# Shaping a minibinder for an Anaerococcus helix-turn-helix protein

The target was a DNA-binding helix-turn-helix protein from Anaerococcus.

Target sequence: MLNENIKRLRKEKGFTQKDLAVKVGVSITFISQIENGISKPSDENLKKIADVLGVTVNELEKEKSLSPIEELLSLLIELTEKEIIKWDVTVYELDDISISTTINDVNYYLQFNPYRNAKSDSNYIYFNELQYNPENETEYNLLKKLYETIMMFHNIDGNIYKSISDLKSLLNEEEKE

Starting binder: SKEEIKEILREARQALHRARFLLSQLKKREKKYGSSEDIEKAKRIVQSIIKNLVEIIKALERMLDQ

Folding the sequences together gives this model.
Amino acid sequence: MLNENIKRLRKEKGFTQKDLAVKVGVSITFISQIENGISKPSDENLKKIADVLGVTVNELEKEKSLSPIEELLSLLIELTEKEIIKWDVTVYELDDISISTTINDVNYYLQFNPYRNAKSDSNYIYFNELQYNPENETEYNLLKKLYETIMMFHNIDGNIYKSISDLKSLLNEEEKE
Amino acid sequence: SKEEIKEILREARQALHRARFLLSQLKKREKKYGSSEDIEKAKRIVQSIIKNLVEIIKALERMLDQ
């Protein structure tokens, strides 16, 4: 999915289509046609695009799919949002929250603290005897979204709405100075 | 609703297909270049996720059969 990779990486760099076109030395129309899958870049232009986007040609041509863990986290988020699965939430002293559920015979445990460093090894999901700590910002943000989705349903139920951890999480995510 | 479950089930089956494909690619790389700690770790993670996806699919299929 070359066209989708070019568009995604361009947006990640904060470039408009015009910015990319200028940096590569092609027309804006050509960039638009490439990103929409209408035109295929030459090998020369592909290399220039890759260089401008800070990746190799191989990385640019690689079909972007969510990694297996990213797909699993996205499914868990959707199952939670649609109330197909329910989570047990336990709040401990010192703002630690323990979150668990069972799907069929698989137990899931989520440890997440929005007040701690994103690189903290205390942010993880556990399943099938595997503890998985996020290895990049994308995985961290998915784990965070799962956490926020779970907490939203407990806030809606009222039993967790008054939790100090939930309030601290919401306030810290919205207060940036 | 059953429509929402069907949509999620389709997504889960696609995720399972992609995970199985990735596992087969890791095995081919291992056969061609030999094993490494990174390849073994990647295989273990992918295998565990495949098991999870299978169980999610089973649960969703049972909900549709209600």
């Amino acid at each position: 999915m070359l066209n989708e990779n070019i568009k995604r990486l361009r947006k990640e760099k904060g470039f408009t289509q015009k910015d990319l076109a200028v940096k590569v030395g092609v027309s804006i129309t050509f960039i638009s046609q490439i990103e929409n899958g209408i035109s295929k870049p030459s090998d020369e232009n592909l290399k220039k695009i890759a260089d401008v986007l800070g990746v190799t040609v191989n990385e640019l041509e690689k079909e972007k799919s969510l990694s297996p863990i990213e797909e699993l986290l996205s499914l868990l988020i959707e199952l939670t949002e649609k109330e197909i699965i329910k989570w047990d939430v336990t709040v401990y002293e010192l703002d630690d929250i323990s979150i668990s559920t069972t799907i069929n015979d698989v137990n899931y445990y989520l440890q997440f603290n929005p007040y701690r460093n994103a690189k903290s090894d205390s942010n993880y999901i556990y399943f099938n005897e595997l503890q998985y700590n996020p290895e990049n910002e994308t995985e961290y943000n998915l784990l965070k979204k799962l956490y926020e989705t779970i907490m939203m349903f407990h806030n809606i139920d009222g039993n967790i709405y008054k939790s100090i951890s939930d309030l601290k999480s919401l306030l810290n995510e919205e207060e940036k100075e | 609703s059953k429509e929402e479950i069907k949509e999620i089930l389709r997504e889960a089956r696609q995720a399972l297909h992609r995970a199985r494909f990735l596992l087969s690619q890791l095995k081919k790389r291992e056969k061609k270049y030999g094993s490494s700690e990174d390849i073994e770790k990647a295989k273990r993670i992918v295998q565990s996720i495949i098991k999870n996806l299978v169980e999610i699919i089973k649960a969703l299929e049972r909900m549709l059969d209600q």

All structures here were predicted, and every verdict on binding was computed from them rather than measured.

## The helix ends and the target's loops

The first mutant combined I8->R, I56->L and M63->Y, and was predicted to bind far worse than the starting design. Binder I8 had rested against target E78 and L79, while binder I56 and M63 met target I103 and I84, respectively. The mutant could not be placed reliably, so the cost of disturbing each nonpolar contact remained unknown.

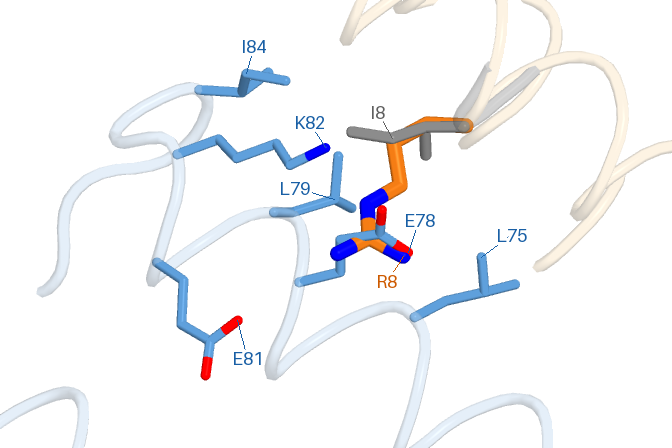
I8->R overlaid on the earlier pose near target E78, L79 and K82, with the old side chain gray, the new one orange and target residues blue. Each close-up shows one of several predicted models, with close polar atoms joined by dashes; some don't hold up in repeat predictions, and the text doesn't count them.

E55->L alone was predicted to be very damaging. The binder's glutamate had hydrogen-bonded to target N104 and lain against N104 and V106. With leucine, no convincing complex emerged. Its side chain cannot form hydrogen bonds, which suggests that this spot needed a polar partner.

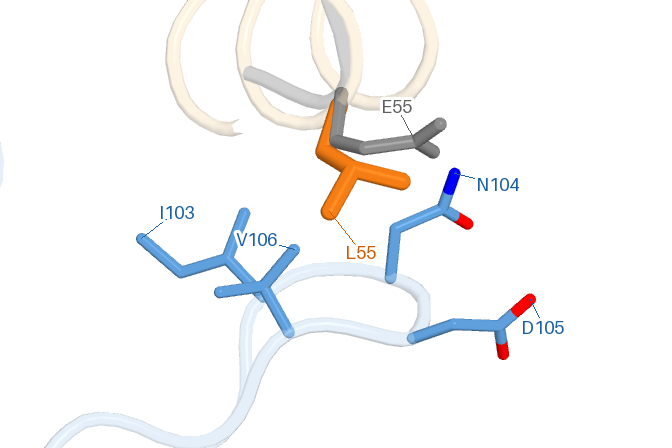
E55->L superimposed on the earlier pose, beside target N104 and V106.

Together, I45->H, S48->T and R62->L made predicted binding much worse. Binder I45 had leaned on target L130 and Y132, while binder S48 and R62 hydrogen-bonded to target N128 and N104, respectively. The new arrangement was uncertain, and either lost hydrophobic packing or lost hydrogen bonds could have contributed.

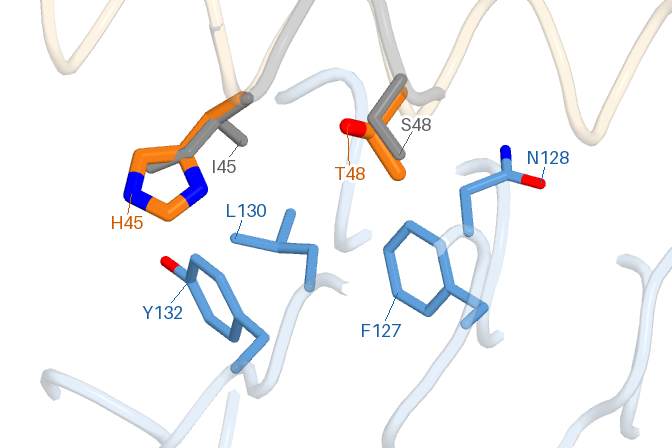
S48->T and I45->H on the earlier pose, with target N128, L130 and Y132.

## Along the target helix from P68 to L79

A mutant carrying E11->G, A15->M and L22->I was predicted to bind better. Binder E11 had sat near target E78, another negative charge, whereas glycine made no lasting contact. Binder M15 kept alanine's contact with target E71 and also reached L75, and binder I22 touched target P68 as leucine had.

Elsewhere, binder K51 gained a hydrogen bond to target N128 and binder I56 met target L75, while binder E4, A12 and the S48 backbone lost contacts. Relief of charge repulsion and methionine's longer reach are both plausible causes, but neither was isolated. All three replacements were carried forward in the best design so far.

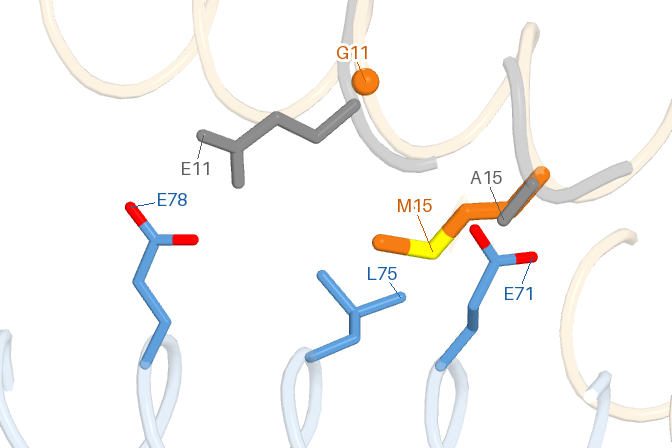
A15->M and E11->G with target E71, L75 and E78.

Adding I5->R, I22->P and L53->F to that design was predicted to be very damaging. Binder R5 lost isoleucine's faint touch on target I84, binder P22 still met target P68, and binder F53 pressed on target E71, L72 and L75, where leucine had only grazed the latter two. The salt bridge from binder K41 to target E135 disappeared. Proline may have strained the first helix, outweighing any added packing.

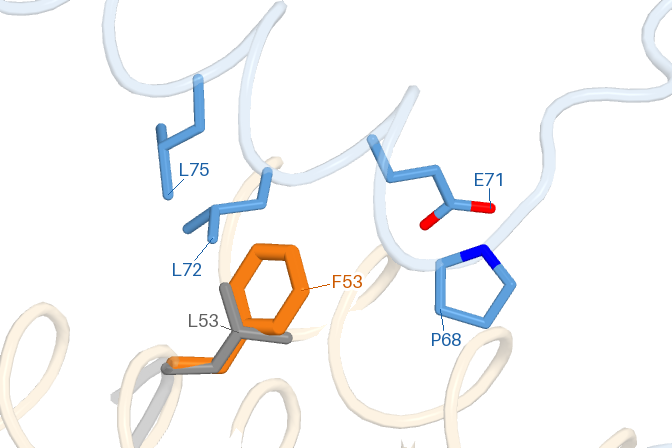
L53->F near target E71, L72 and L75, with the old binder overlaid on the new pose.

With I5->D, S48->P and I49->L, the binder was predicted to bind far worse and had no dependable placement. Binder I5 had been marginal, but S48 had hydrogen-bonded to target N128, and binder I49 had nestled among target P68, I69, L72 and F127. A helix-breaking proline beside this reshaped hydrophobic contact could have unsettled the whole patch.

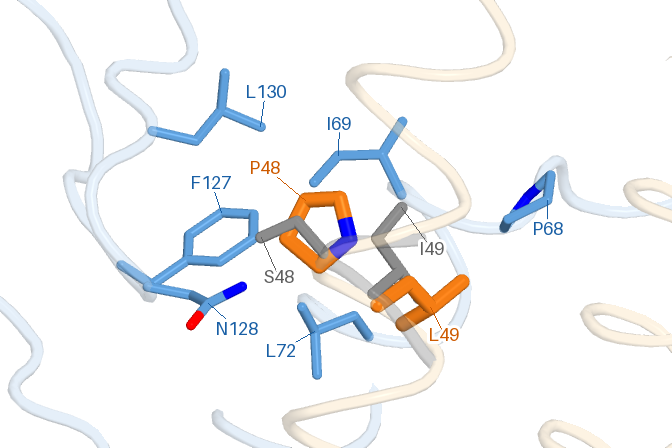
I49->L and S48->P on the earlier pose, with target P68, I69, L72, F127 and N128.

## Around target L72, Y108 and F127

The combination R44->V, N52->M and L53->Y was predicted to bind much worse. Binder position 44 only brushed target L130 before and after. Binder M52 gave up asparagine's hydrogen bond to target Y108 but reached L76, and binder Y53 hydrogen-bonded to the target backbone at P68 and L72. The binder shifted, losing its hydrogen bonds to target N128 and the contact between its M15 and target L75. Accommodating the larger side chains may have cost more than it gained.

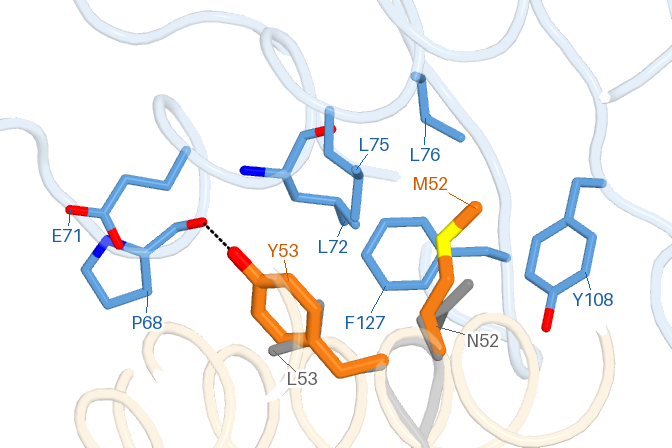
N52->M and L53->Y near target P68, L72, L76 and Y108, with the old binder overlaid on the new pose.

Next came I5->V, N52->Q and M63->F, a mutant predicted to bind worse. Binder V5 stayed at the fringe of target I84. Binder Q52 preserved the hydrogen bond to target Y108 and added contact with V106, but binder F63 lost methionine's hold on target I84. That loss may have mattered, although the replacements were not separated.

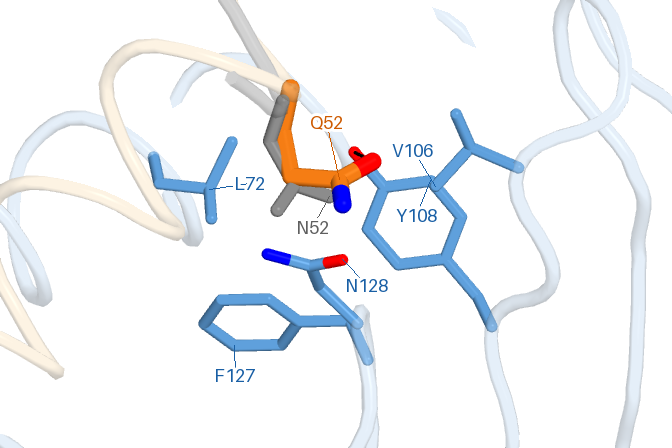
N52->Q among target L72, V106, Y108 and F127.

S48->L was predicted to be tolerated, leaving binding about the same. The binder traded serine's hydrogen bond to target N128 for leucine's packing against N128 and L130. Meanwhile, binder I45 lost target L130 and binder K51 lost target N128. The gains and losses seemed to cancel, and serine was retained.

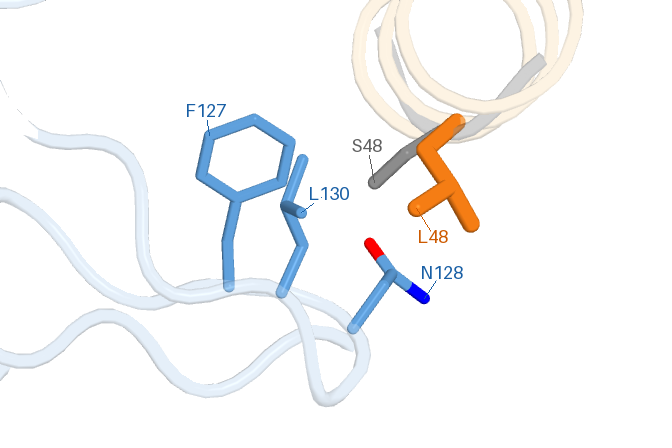
S48->L beside target F127, N128 and L130.

## The patches at target L79 and N104

On its own, I8->D was predicted to be very damaging. Binder I8 had lain against target E78 and L79, and the mutant gave no trustworthy complex. Aspartate probably offered too little nonpolar surface to target L79 while bringing a negative charge close to E78.

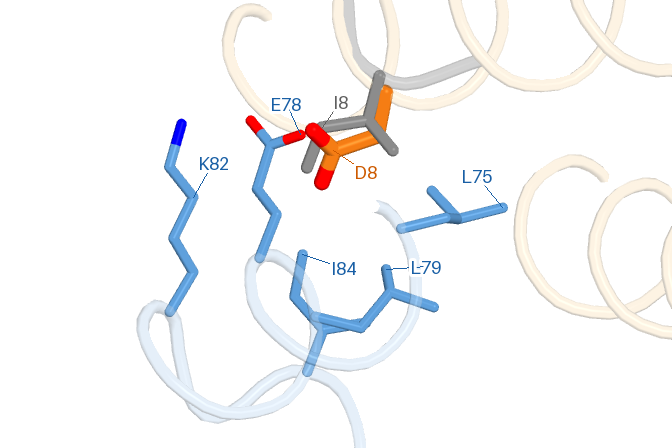
I8->D on the earlier pose, near target E78, L79 and K82.

Predicted binding was far worse with E55->D, K58->P and A59->L. Binder E55 had hydrogen-bonded to target N104 through both side chain and backbone, despite the like charge of target D105 nearby. Binder K58 and A59 had only skimmed that region. No reliable new contacts could be read, but a shorter acid, a proline within the helix or crowding by leucine might each have interfered.

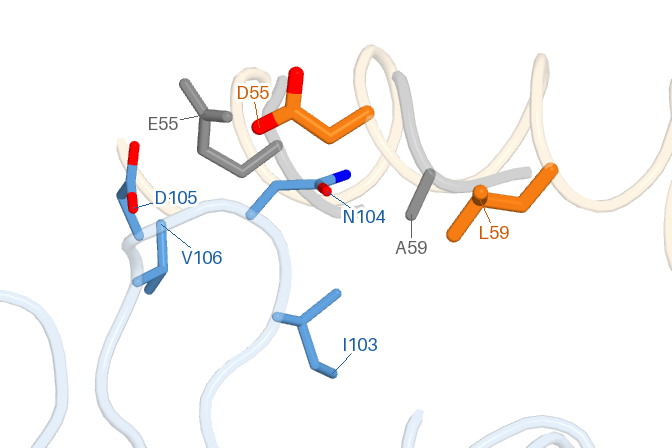
E55->D and A59->L with target I103, N104, D105 and V106.

The mutant with S48->V, N52->I and E55->L was predicted to bind far worse. The original binder side chains had hydrogen-bonded to target N128, Y108 and N104, respectively, and none of the new ones could do so. Its position on the target was unresolved. E55->L had already been damaging in the starting design and may have been enough here too.

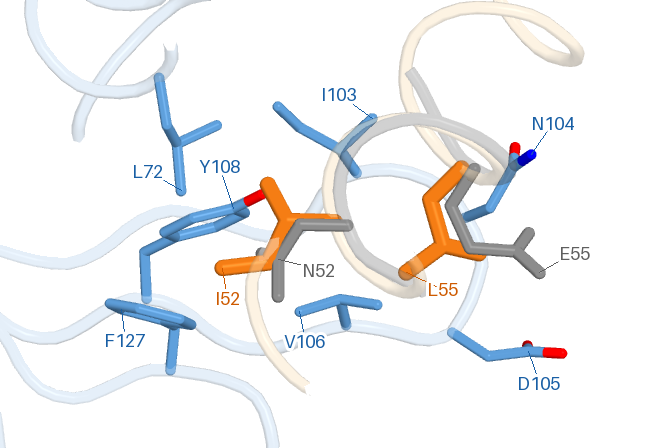
E55->L and N52->I on the earlier pose, with target L72, N104, V106 and Y108.

## The middle of the binder's helices

N52->M by itself was predicted to be advantageous. Like asparagine, the binder's methionine met target L72, Y108 and F127, but it exchanged the hydrogen bond to Y108 for contact with L76. A flexible, nonpolar chain probably suited this largely hydrophobic pocket. Binder E4 also gained a salt bridge to target K82, while binder S48 and K51 lost side-chain hydrogen bonds to target N128.

This mutant became the best design so far. It also suggested that the earlier loss with N52->M had come from R44->V, L53->Y or the way the replacements combined.

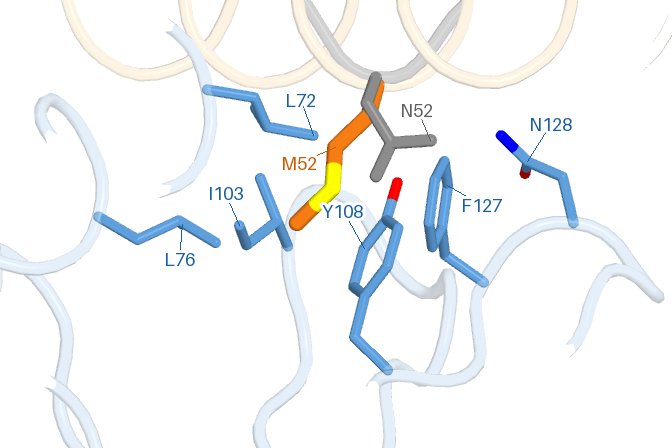
N52->M among target L72, L76, Y108 and F127, with the old binder overlaid on the new pose.

Built on that design, Q14->M, M52->H and E55->R were together predicted to be very damaging. Binder Q14 had hydrogen-bonded to the backbone of target G54, binder M52 had occupied the pocket, and binder E55 had engaged target N104. Each replacement changed the chemistry of an existing contact, and without a credible complex their effects could not be untangled.

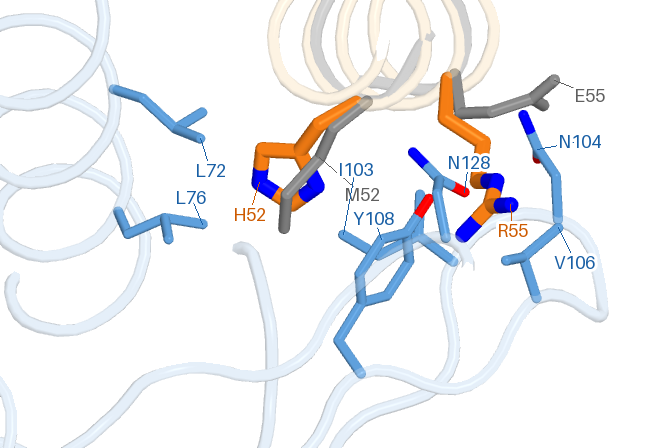
M52->H and E55->R on the earlier pose, with target L72, L76, N104 and Y108.

The single replacement R18->W made predicted binding much worse. Binder R18 had formed a salt bridge with target E71 and rested against target E12. Tryptophan kept neither and touched target R8 instead. These acidic neighbors likely favored a positive charge over a neutral ring.

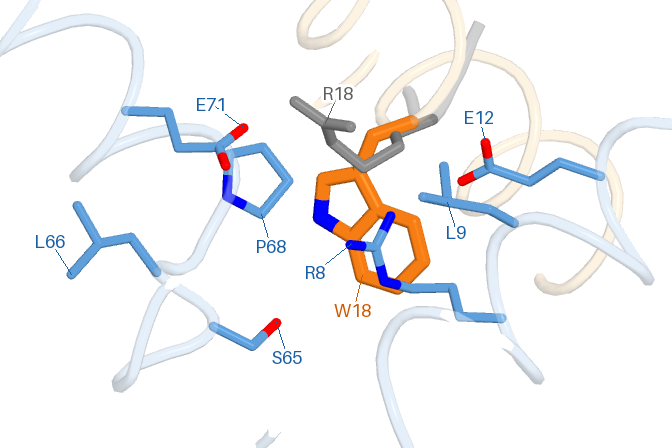
R18->W with target R8, E12 and E71.

M52->Y was predicted to be very damaging. Binder M52 had fitted among target L72, L76, Y108 and F127, whereas the tyrosine mutant found no well-defined placement. Since the pocket had accommodated both asparagine and methionine, a rigid aromatic ring was probably too bulky.

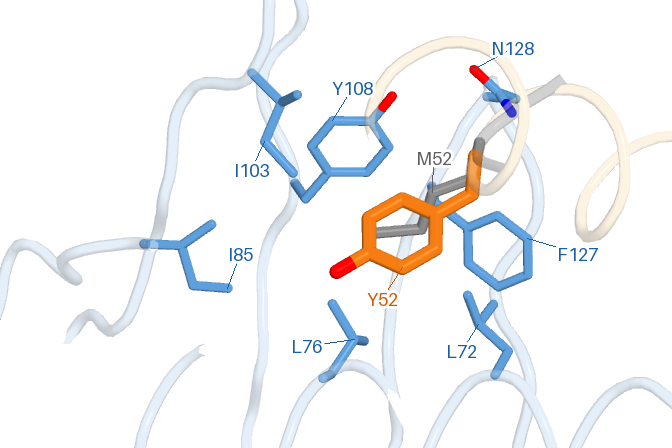
M52->Y on the earlier pose, among target L72, L76, Y108 and F127.

With S48->R, the design was predicted to bind worse. Arginine kept serine's contacts with target F127 and L130, but its backbone no longer hydrogen-bonded to target N128, and binder K51 also lost touch with that residue. Leucine had been tolerated here in an earlier design, so arginine's length or charge may have been the difficulty.

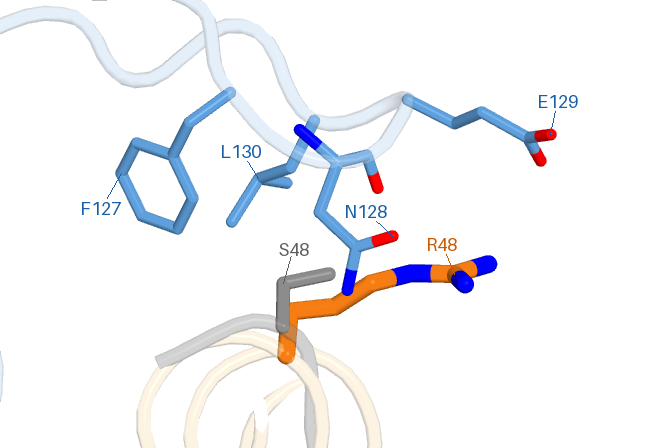
S48->R beside target F127, N128, E129 and L130.

## What this target wants from a binder

The best design overall carried E11->G, A15->M, L22->I and N52->M. It was predicted to bind better than the start, with a confidently modelled interface.

Final binder: SKEEIKEILRGARQMLHRARFILSQLKKREKKYGSSEDIEKAKRIVQSIIKMLVEIIKALERMLDQ

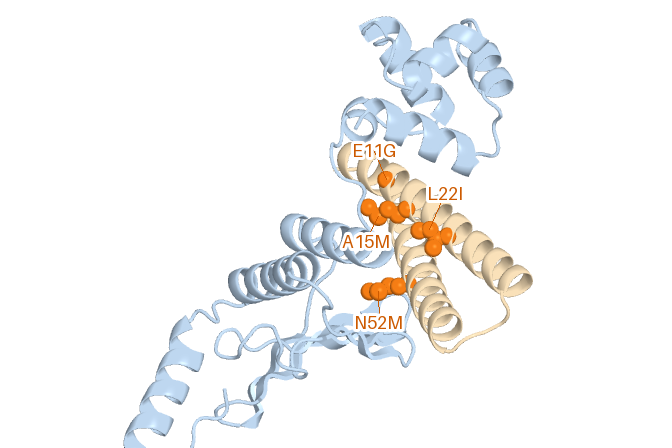
The final complex, with the target pale blue, the binder pale orange and side chains that differ from the start as orange spheres.

The predictions favored a hydrophobic center, with binder I49 against target P68, I69, L72 and F127, and a flexible methionine at binder position 52 reaching target L76. Single replacements also supported a nonpolar I8 beside target L79, a positive R18 facing target E71, and a hydrogen-bonding E55 at target N104. Binder G11, M15 and I22 were favored as a group, which hints at a benefit from avoiding like charge near target E78 and covering L75. Binder position 48 accepted serine or leucine.

On the binder, the predictions argued against aspartate at position 8, tryptophan at 18, arginine at 48, tyrosine at 52 and leucine at 55. Every mutant with a new proline in a helix or an aromatic ring at position 53 was also predicted to bind far worse, though those replacements always came with others.